# A nanobody against the UPF0235 protein DCR71_04990

We begin with a nanobody modelled against DCR71_04990, a UPF0235 protein from Dehalococcoidia. Nothing here was measured experimentally: the structures and binding effects are all computational predictions.

The target sequence was: MPLDLQNTDESHAKIAVQITPSASKNEVIGMQNDVLRIKISAPPVKGKANKELIDYLSHLLGISKDRLDIIKGHTSKNKLISIEGLSKISVLEKILSDTTR

The starting nanobody was: QVQLQESGGGLVQAGGSLRLSCAASGTIDRIALSGWYRQAPGKEREFVATINRKGNTVYADSVKGRFTISRDNAKNTVYLQMNSLKPEDTAVYYCAVRVRYGPNSYILRTYWGQGTQVTVSS

A model of the two together, with the target as the first chain:
């Protein structure tokens, strides 16, 4: 894992998300009360929604899936996601730039 | 090419309010985010607030509850309403827009305004 020269105090961003599973497509809805709301196209069974969430975030951020982890809320719609090597602000800006459909 | 024009800075007493404006012109169709940053003397430029095209916002912790970012799509203008101002808010405030290189690009180019001075006296 290479050391990022940006901000080491923010090397692991932690983002609160609320997912809505079984949606027709993956979609970032936006921020509400400091929680990022995301529709996920996978059902909430056998970890499928969690895998799809990680795949989707990996795509949006342009980073490898091993840099993403669900650290709380594995069985809940309300989850805490850890992102290695990016600041919280950088993560949120990248994710929110894709809500302009 | 995006051009930004800030206005609304000035001198205000602690506890007061100011409203900053940032009008964008040029090739504005790919603006994904619009926001405000600030730089106090001797400090690094720091994030203040950003807003996307749907109206979703992010704030620095130091300004949450006191500052509100908003936008007027018809005027291509972004505002920062600053309430309960403190001397620590004294800085040059910069408008910034983040523009996508292409429809599916993760890469954003940032355009900056020239800045507007905000001075909060005690």
């Amino acid at each position: 894992m290479p050391l990022d020269l940006q901000n080491t105090d923010e090397s692991h961003a932690k983002i609160a998300v609320q997912i809505t599973p079984s949606a027709s497509k993956n979609e970032v809805i936006g921020m509400q009360n400091d929680v990022l709301r995301i529709k996920i196209s996978a059902p909430p069974v056998k970890g499928k929604a969690n895998k799809e969430l990680i795949d989707y975030l990996s795509h949006l951020l342009g980073i490898s899936k091993d840099r993403l982890d669900i650290i709380k809320g594995h069985t809940s719609k309300n989850k805490l996601i850890s992102i290695e090597g990016l600041s919280k602000i950088s993560v949120l800006e990248k994710i929110l730039s894709d809500t302009t459909r | 090419q995006v051009q930004l024009q800030e206005s609304g800075g000035g001198l205000v007493q602690a506890g007061g309010s100011l409203r900053l404006s940032c009008a964008a012109s040029g090739t504005i169709d790919r603006i994904a985010l619009s926001g405000w940053y600030r730089q106090a003397p001797g400090k690094e430029r720091e994030f203040v607030a950003t807003i996307n095209r749907k109206g979703n916002t992010v704030y620095a912790d130091s300004v949450k509850g006191r500052f509100t970012i908003s936008r007027d799509n018809a005027k291509n203008t972004v505002y920062l309403q600053m309430n309960s101002l403190k001397p620590e808010d004294t800085a040059v405030y910069y408008c910034a827009v983040r523009v996508r290189y292409g429809p599916n690009s993760y890469i954003l180019r940032t355009y900056w305004g020239q800045g507007t001075q905000v001075t909060v006296s005690s």

Numbering runs sequentially along each chain and follows no antibody convention.

The binder sat across the target's C-terminal helix. From CDR1, Ala32 and Leu33 rested on that helix, while the binder's Tyr37 and Arg98 made polar contacts with target Glu93. CDR2 lay over target Leu92, Leu96 and the tail beyond, and CDR3 reached a neighbouring helix at target His59 and Leu60. Each trial altered the best design so far, which we will call the incumbent, and was compared with it.

## CDR2 and its neighbours

The first trial put isoleucine in place of the binder's Lys54, which had rested against target Thr99. With this substitution, binding was predicted to weaken greatly. No reliable pose emerged. A branched hydrocarbon may have suited this polar edge poorly, though the lone contact hardly explained so large a loss.

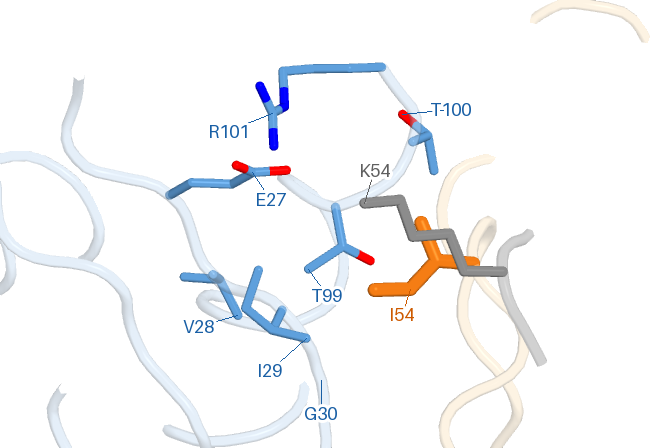
Isoleucine (orange) in place of Lys54 (gray), laid onto the earlier pose, with target residues including Glu27 and Thr99 in blue. These views use one predicted model apiece and draw its polar contacts as dashes; the text follows the consensus of the predictions, so the two can differ.

The next trial put serine in place of both Asn56 and Arg98, and threonine in place of Tyr106. Asn56 had touched target Leu96, Arg98 had formed a salt bridge with Glu93, and Tyr106 had hydrogen-bonded to His59 while lying against Leu60 and Gly62. The predicted consequence was weakened binding. The complex could not be placed with confidence. Losing the salt bridge was a plausible cause, but the three substitutions could not be separated.

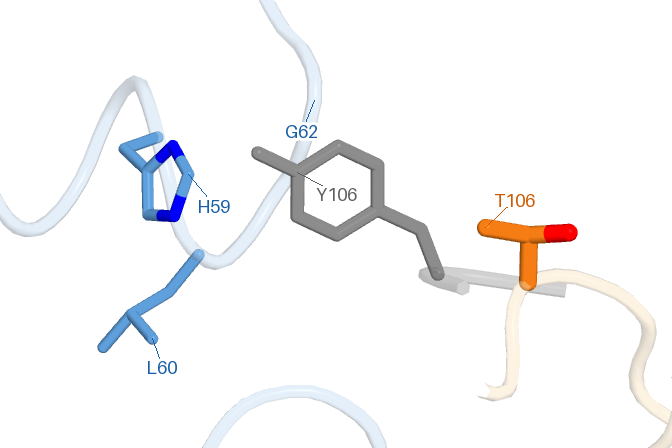
Threonine in place of Tyr106, laid onto the earlier pose beside target His59, Leu60 and Gly62.

Then came isoleucine in place of Asn52, which had hydrogen-bonded to target Thr99 and to the backbone of Leu96. Within the binder, this change sharply decreased predicted affinity. The model found no dependable pose. Isoleucine's side chain cannot form hydrogen bonds, so it probably left the target's backbone without a partner.

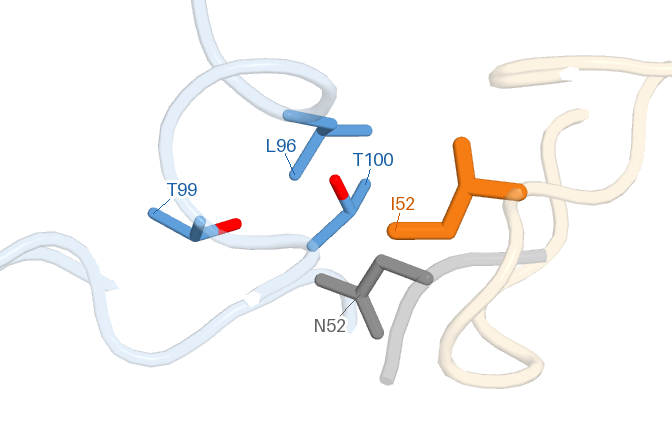
Isoleucine in place of Asn52, near target Leu96, Thr99 and Thr100.

Another trial combined phenylalanine in place of Arg53 with arginine in place of both Lys54 and Thr57. The old residues had touched target Thr100, touched Thr99 and grazed Met31, respectively. Together, these CDR2 substitutions greatly weakened modelled binding. With no trustworthy pose, we could not tell which was responsible.

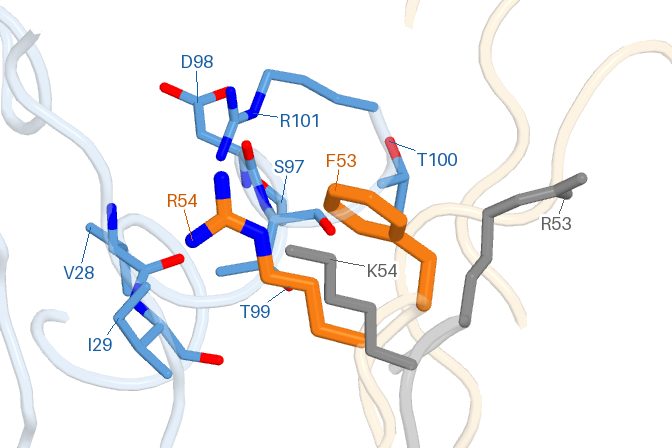
Arginine in place of Lys54 and phenylalanine in place of Arg53, laid onto the earlier pose near target Val28, Ile29 and Ser97 through Arg101.

We turn to phenylalanine in place of Thr57, the residue that had only grazed target Met31. Our calculations indicated that it favored complex formation, and the variant became the incumbent. The ring made just as little contact with Met31, so the contacts did not explain the gain.

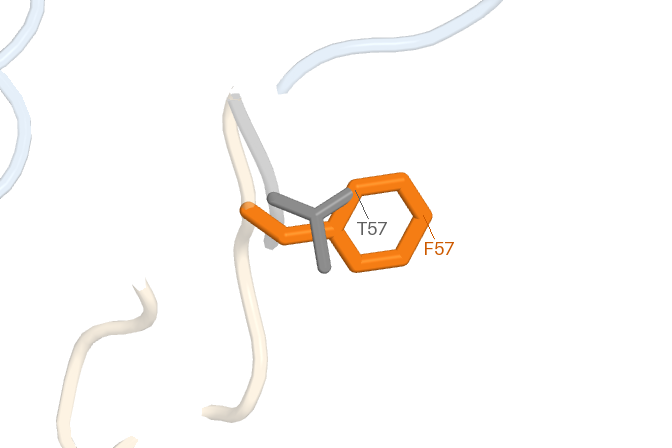
Phenylalanine in place of Thr57, with no target residue close enough to be drawn.

## CDR1 and CDR3

In CDR1, proline went in place of Ala32, which had sat against target Ser97. Once it was introduced, binding was predicted to improve, and the proline was carried forward. It kept the Ser97 contact. Elsewhere, the binder's Asn52 settled against Leu96, Asn56 gained a hydrogen bond to the Met31 backbone, and Arg98 nestled against Glu93. Proline restricts the backbone, and here it may have held the loop in a shape that seated the binder better.

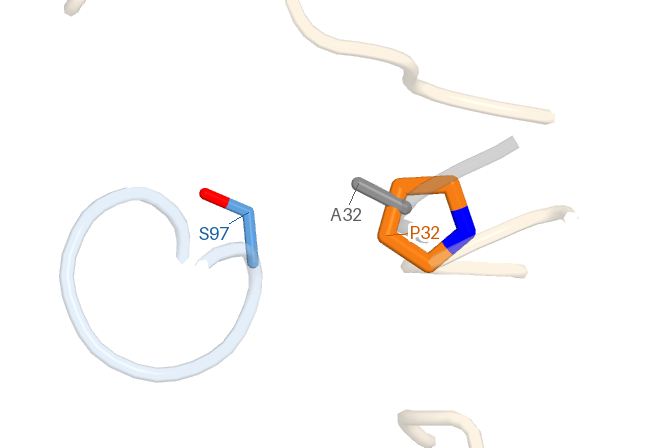
Proline in place of Ala32, beside target Ser97.

In CDR3, the next trial put proline in place of Ser105, which had no lasting contact with the target. The computed consequence was weakened binding. Proline made no steady contact either. The binder's Arg100 traded a hydrogen bond to the target's Lys94 backbone for one to the Asp98 backbone, Asn56 lost its bond to Met31, and Leu108 left Glu93. The effect was presumably indirect, transmitted through the loop.

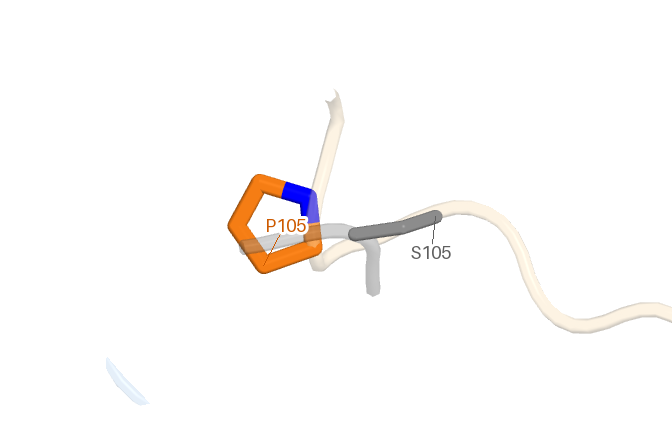
Proline in place of Ser105, with no target residue within drawing range.

## Across the strand and the helix

One trial brought valine in place of Thr50, isoleucine in place of Asn56 and methionine in place of Val58. Thr50 had brushed target Glu93, Asn56 had touched Gly30 and bonded to the Met31 backbone, and Val58 had contacted Met31 and Leu92. Within the binder, these changes increased predicted affinity, and all three entered the incumbent.

Ile56 now lay along target Val28, Ile29 and Gly30 and reached Leu96. Met58 added Leu96 to its contacts, while Val50 only brushed Glu93 and Leu96. The binder's Lys54 gained a salt bridge with Glu27, and Leu108 moved from Glu93 to Ser97. The likely benefit was fuller burial of the hydrophobic surface between the target's strand and helix, although no single substitution could take the credit.

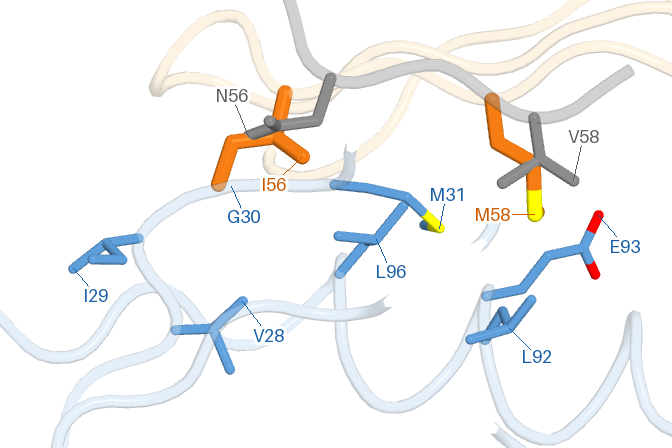
Isoleucine in place of Asn56 and methionine in place of Val58, with target Val28 through Met31, Leu92 and Leu96.

Next was proline in place of Leu33, which had lain against target Glu93, Leu96 and Ser97. This CDR1 substitution severely weakened modelled binding. No convincing pose remained. Unlike at position 32, proline here removed a large side chain that spanned a turn of the target's helix, and it may also have distorted the binder's backbone.

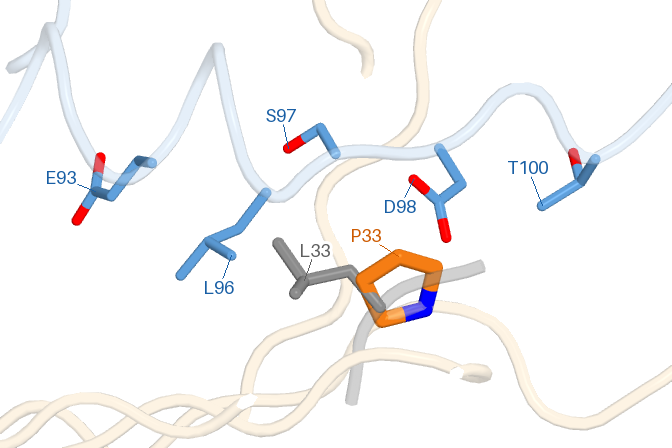
Proline in place of Leu33, near target Glu93, Leu96 and Ser97.

## CDR2 at the end of the helix

The binder's Asn52 now both touched target Leu96 and hydrogen-bonded to its backbone, and a trial put tyrosine in its place. Our calculations indicated that this strongly disfavored complex formation. The pose became uncertain. Tyrosine can donate a hydrogen bond, but its hydroxyl sits at the end of a bulky ring, probably too far out to stand in for the short amide.

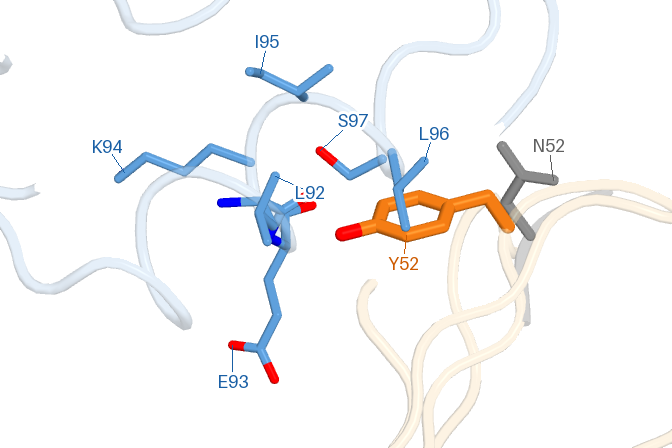
Tyrosine in place of Asn52, laid onto the earlier pose beside target Leu92 through Ser97.

Aspartate in place of Asn52 kept nearly the same shape at that Leu96 contact, while adding a negative charge. With aspartate introduced, binding was predicted to weaken greatly. Asp52 lost Leu96 and formed a salt bridge with target Arg101. The binder's Arg53 bonded to the Arg101 backbone, Lys54 came close to that residue's like charge, and Ile56 slid from Val28 and Ile29 toward Met31. A carboxylate cannot donate a hydrogen bond to a backbone carbonyl, which suggested that asparagine's donor group mattered more than the new salt bridge.

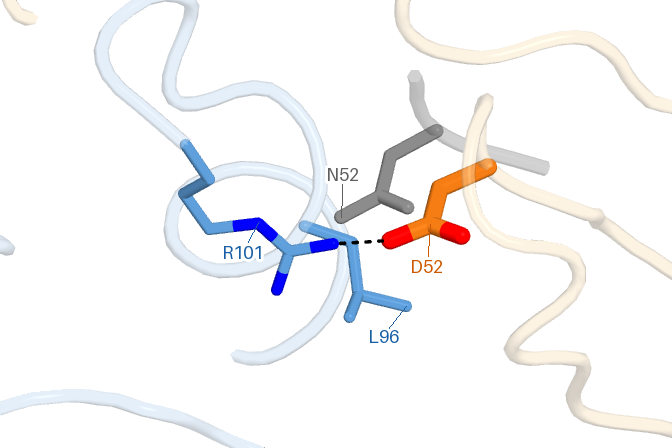
Aspartate in place of Asn52, with target Leu96 and Arg101.

Leucine in place of Asn52, again at target Leu96, was paired with serine in place of Tyr106, which by then touched only Gly62. The predicted consequence was greatly weakened binding. There was no reliable pose to inspect. Suspicion fell on leucine, since it lacked the amide, as had every other replacement at position 52.

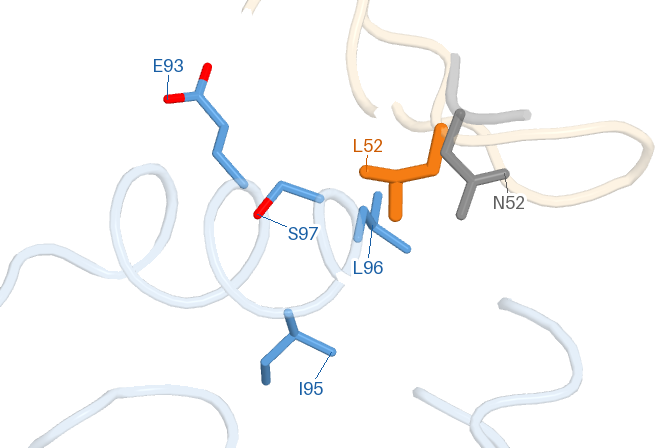
Leucine in place of Asn52, laid onto the earlier pose near target Glu93, Ile95, Leu96 and Ser97.

## CDR3 and the surrounding contacts

Proline in place of Ser105 came up again, with the serine still making no lasting target contact. Within this binder, the change did not appreciably alter predicted affinity, and the incumbent stayed. Proline again found no steady partner. Its earlier cost apparently depended on the rest of the design.

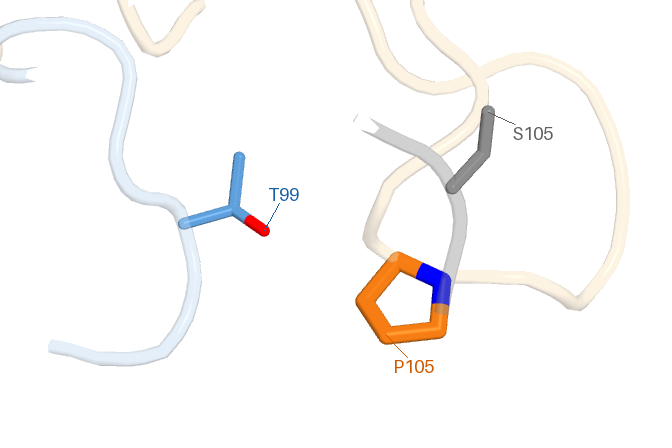
Proline in place of Ser105, with the old binder laid onto the new pose near target Thr99.

The following trial put leucine in place of Met58, which had contacted target Met31, Leu92 and Leu96, and serine in place of Tyr106, still beside Gly62. These substitutions left modelled binding about as it was, and neither was kept. Leu58 held Met31 and Leu92 but lost Leu96, and Ser106 made no stable contact. The binder's Ile56 let go of Val28, whose backbone gained a hydrogen bond from Lys54. Leucine seemed an adequate hydrophobic substitute and the tyrosine ring dispensable, which further implicated Leu52 in the earlier pairing.

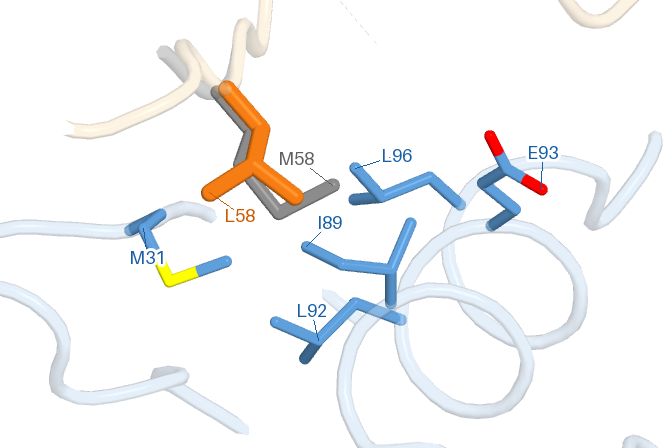
Leucine in place of Met58, near target Met31, Ile89, Leu92 and Leu96.

Then lysine went in place of Arg98, the salt-bridge partner of target Glu93, together with alanine in place of Tyr106, which had touched Gly62. Our calculations indicated that the pair favored complex formation, and both joined the incumbent.

Lys98 kept the salt bridge and also lay against Glu93. Ala106 touched target Leu61 and used its backbone to hydrogen-bond to Lys94. The binder's Arg100 gained a bond to the Leu60 backbone, Ile56 added Met31, and Leu108 returned from Ser97 to Glu93. Smaller side chains may have let CDR3 settle closer, but neither substitution was tested alone, and serine at 106 had made no such contacts.

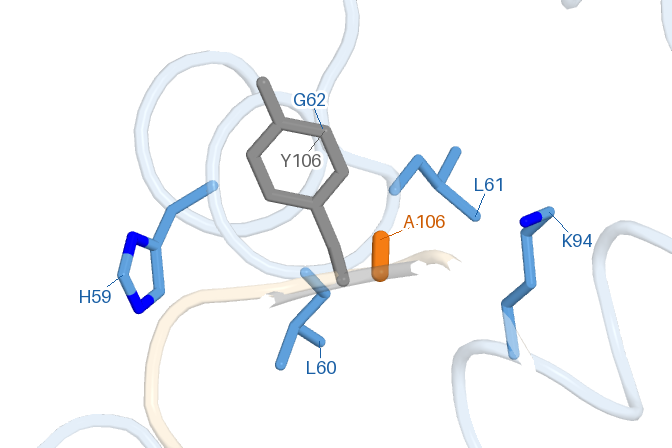
Alanine in place of Tyr106, with target His59 through Gly62 and Lys94.

Farther along CDR3, aspartate went in place of Thr110, which had no persistent target contact. Once it was introduced, binding was predicted to weaken greatly. Aspartate made no steady contact either, yet the pose shifted: the binder's Lys98 lost Glu93 altogether, and Leu33 lost Ser97. The new negative charge may have competed for Lys98 or reshaped the loop.

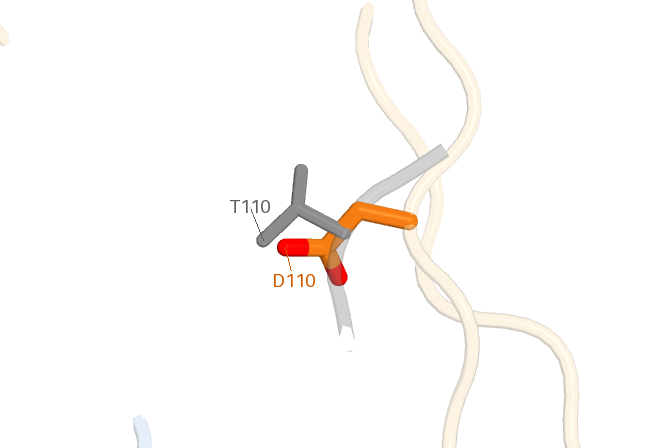
Aspartate in place of Thr110, with no target residue near enough to be shown.

We also saw tryptophan in place of Lys98, which had lain against target Glu93 and paired with its charge. The computed consequence was greatly weakened binding. Trp98 only skimmed Ile89 and Glu93, the binder shifted, and its Arg100 lost hydrogen bonds to Leu60, Lys94 and Ser97. A bulky neutral ring could not supply the salt bridge and probably displaced the loop as well.

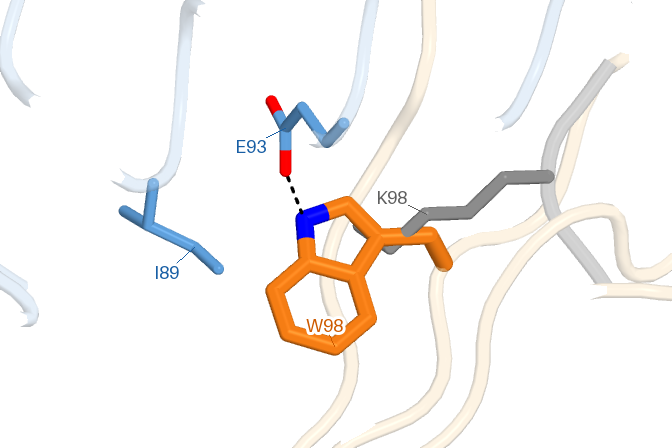
Tryptophan in place of Lys98, near target Ile89 and Glu93.

## What the target wants

The best design overall was the incumbent that had gained Lys98 and Ala106, and it also carried Pro32, Val50, Ile56, Phe57 and Met58. It was predicted to bind far better than the starting nanobody, with a confidently modelled interface.

Its sequence was: QVQLQESGGGLVQAGGSLRLSCAASGTIDRIPLSGWYRQAPGKEREFVAVINRKGIFMYADSVKGRFTISRDNAKNTVYLQMNSLKPEDTAVYYCAVKVRYGPNSAILRTYWGQGTQVTVSS

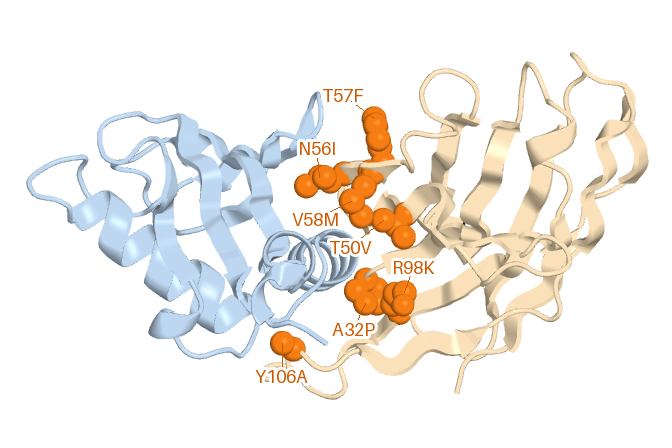
The final complex, with the target pale blue, the binder pale orange and side chains that differ from the start as orange spheres.

The predictions favored hydrophobic cover over the target's strand at Val28 through Met31 and its helix at Ile89, Leu92 and Leu96. The binder supplied it through Leu33, Phe47, Ile56 and methionine, or perhaps leucine, at 58. They also favored precise polar partners: asparagine at binder position 52 for the Leu96 backbone, and a positive side chain at 98 for Glu93, alongside Tyr37.

Around that core, the binder's Lys54 paired with target Glu27, Lys64 paired with Asp34, and Arg100 linked the two helices. Proline suited binder position 32, phenylalanine helped at 57 for unclear reasons, and alanine fitted at 106 in the company of Lys98.

The predictions argued against every replacement tried for the binder's Asn52, as well as proline at 33, isoleucine at 54 and tryptophan at 98. Proline at 105 offered nothing, and aspartate at 110 was best avoided even though it made no steady contact with the target.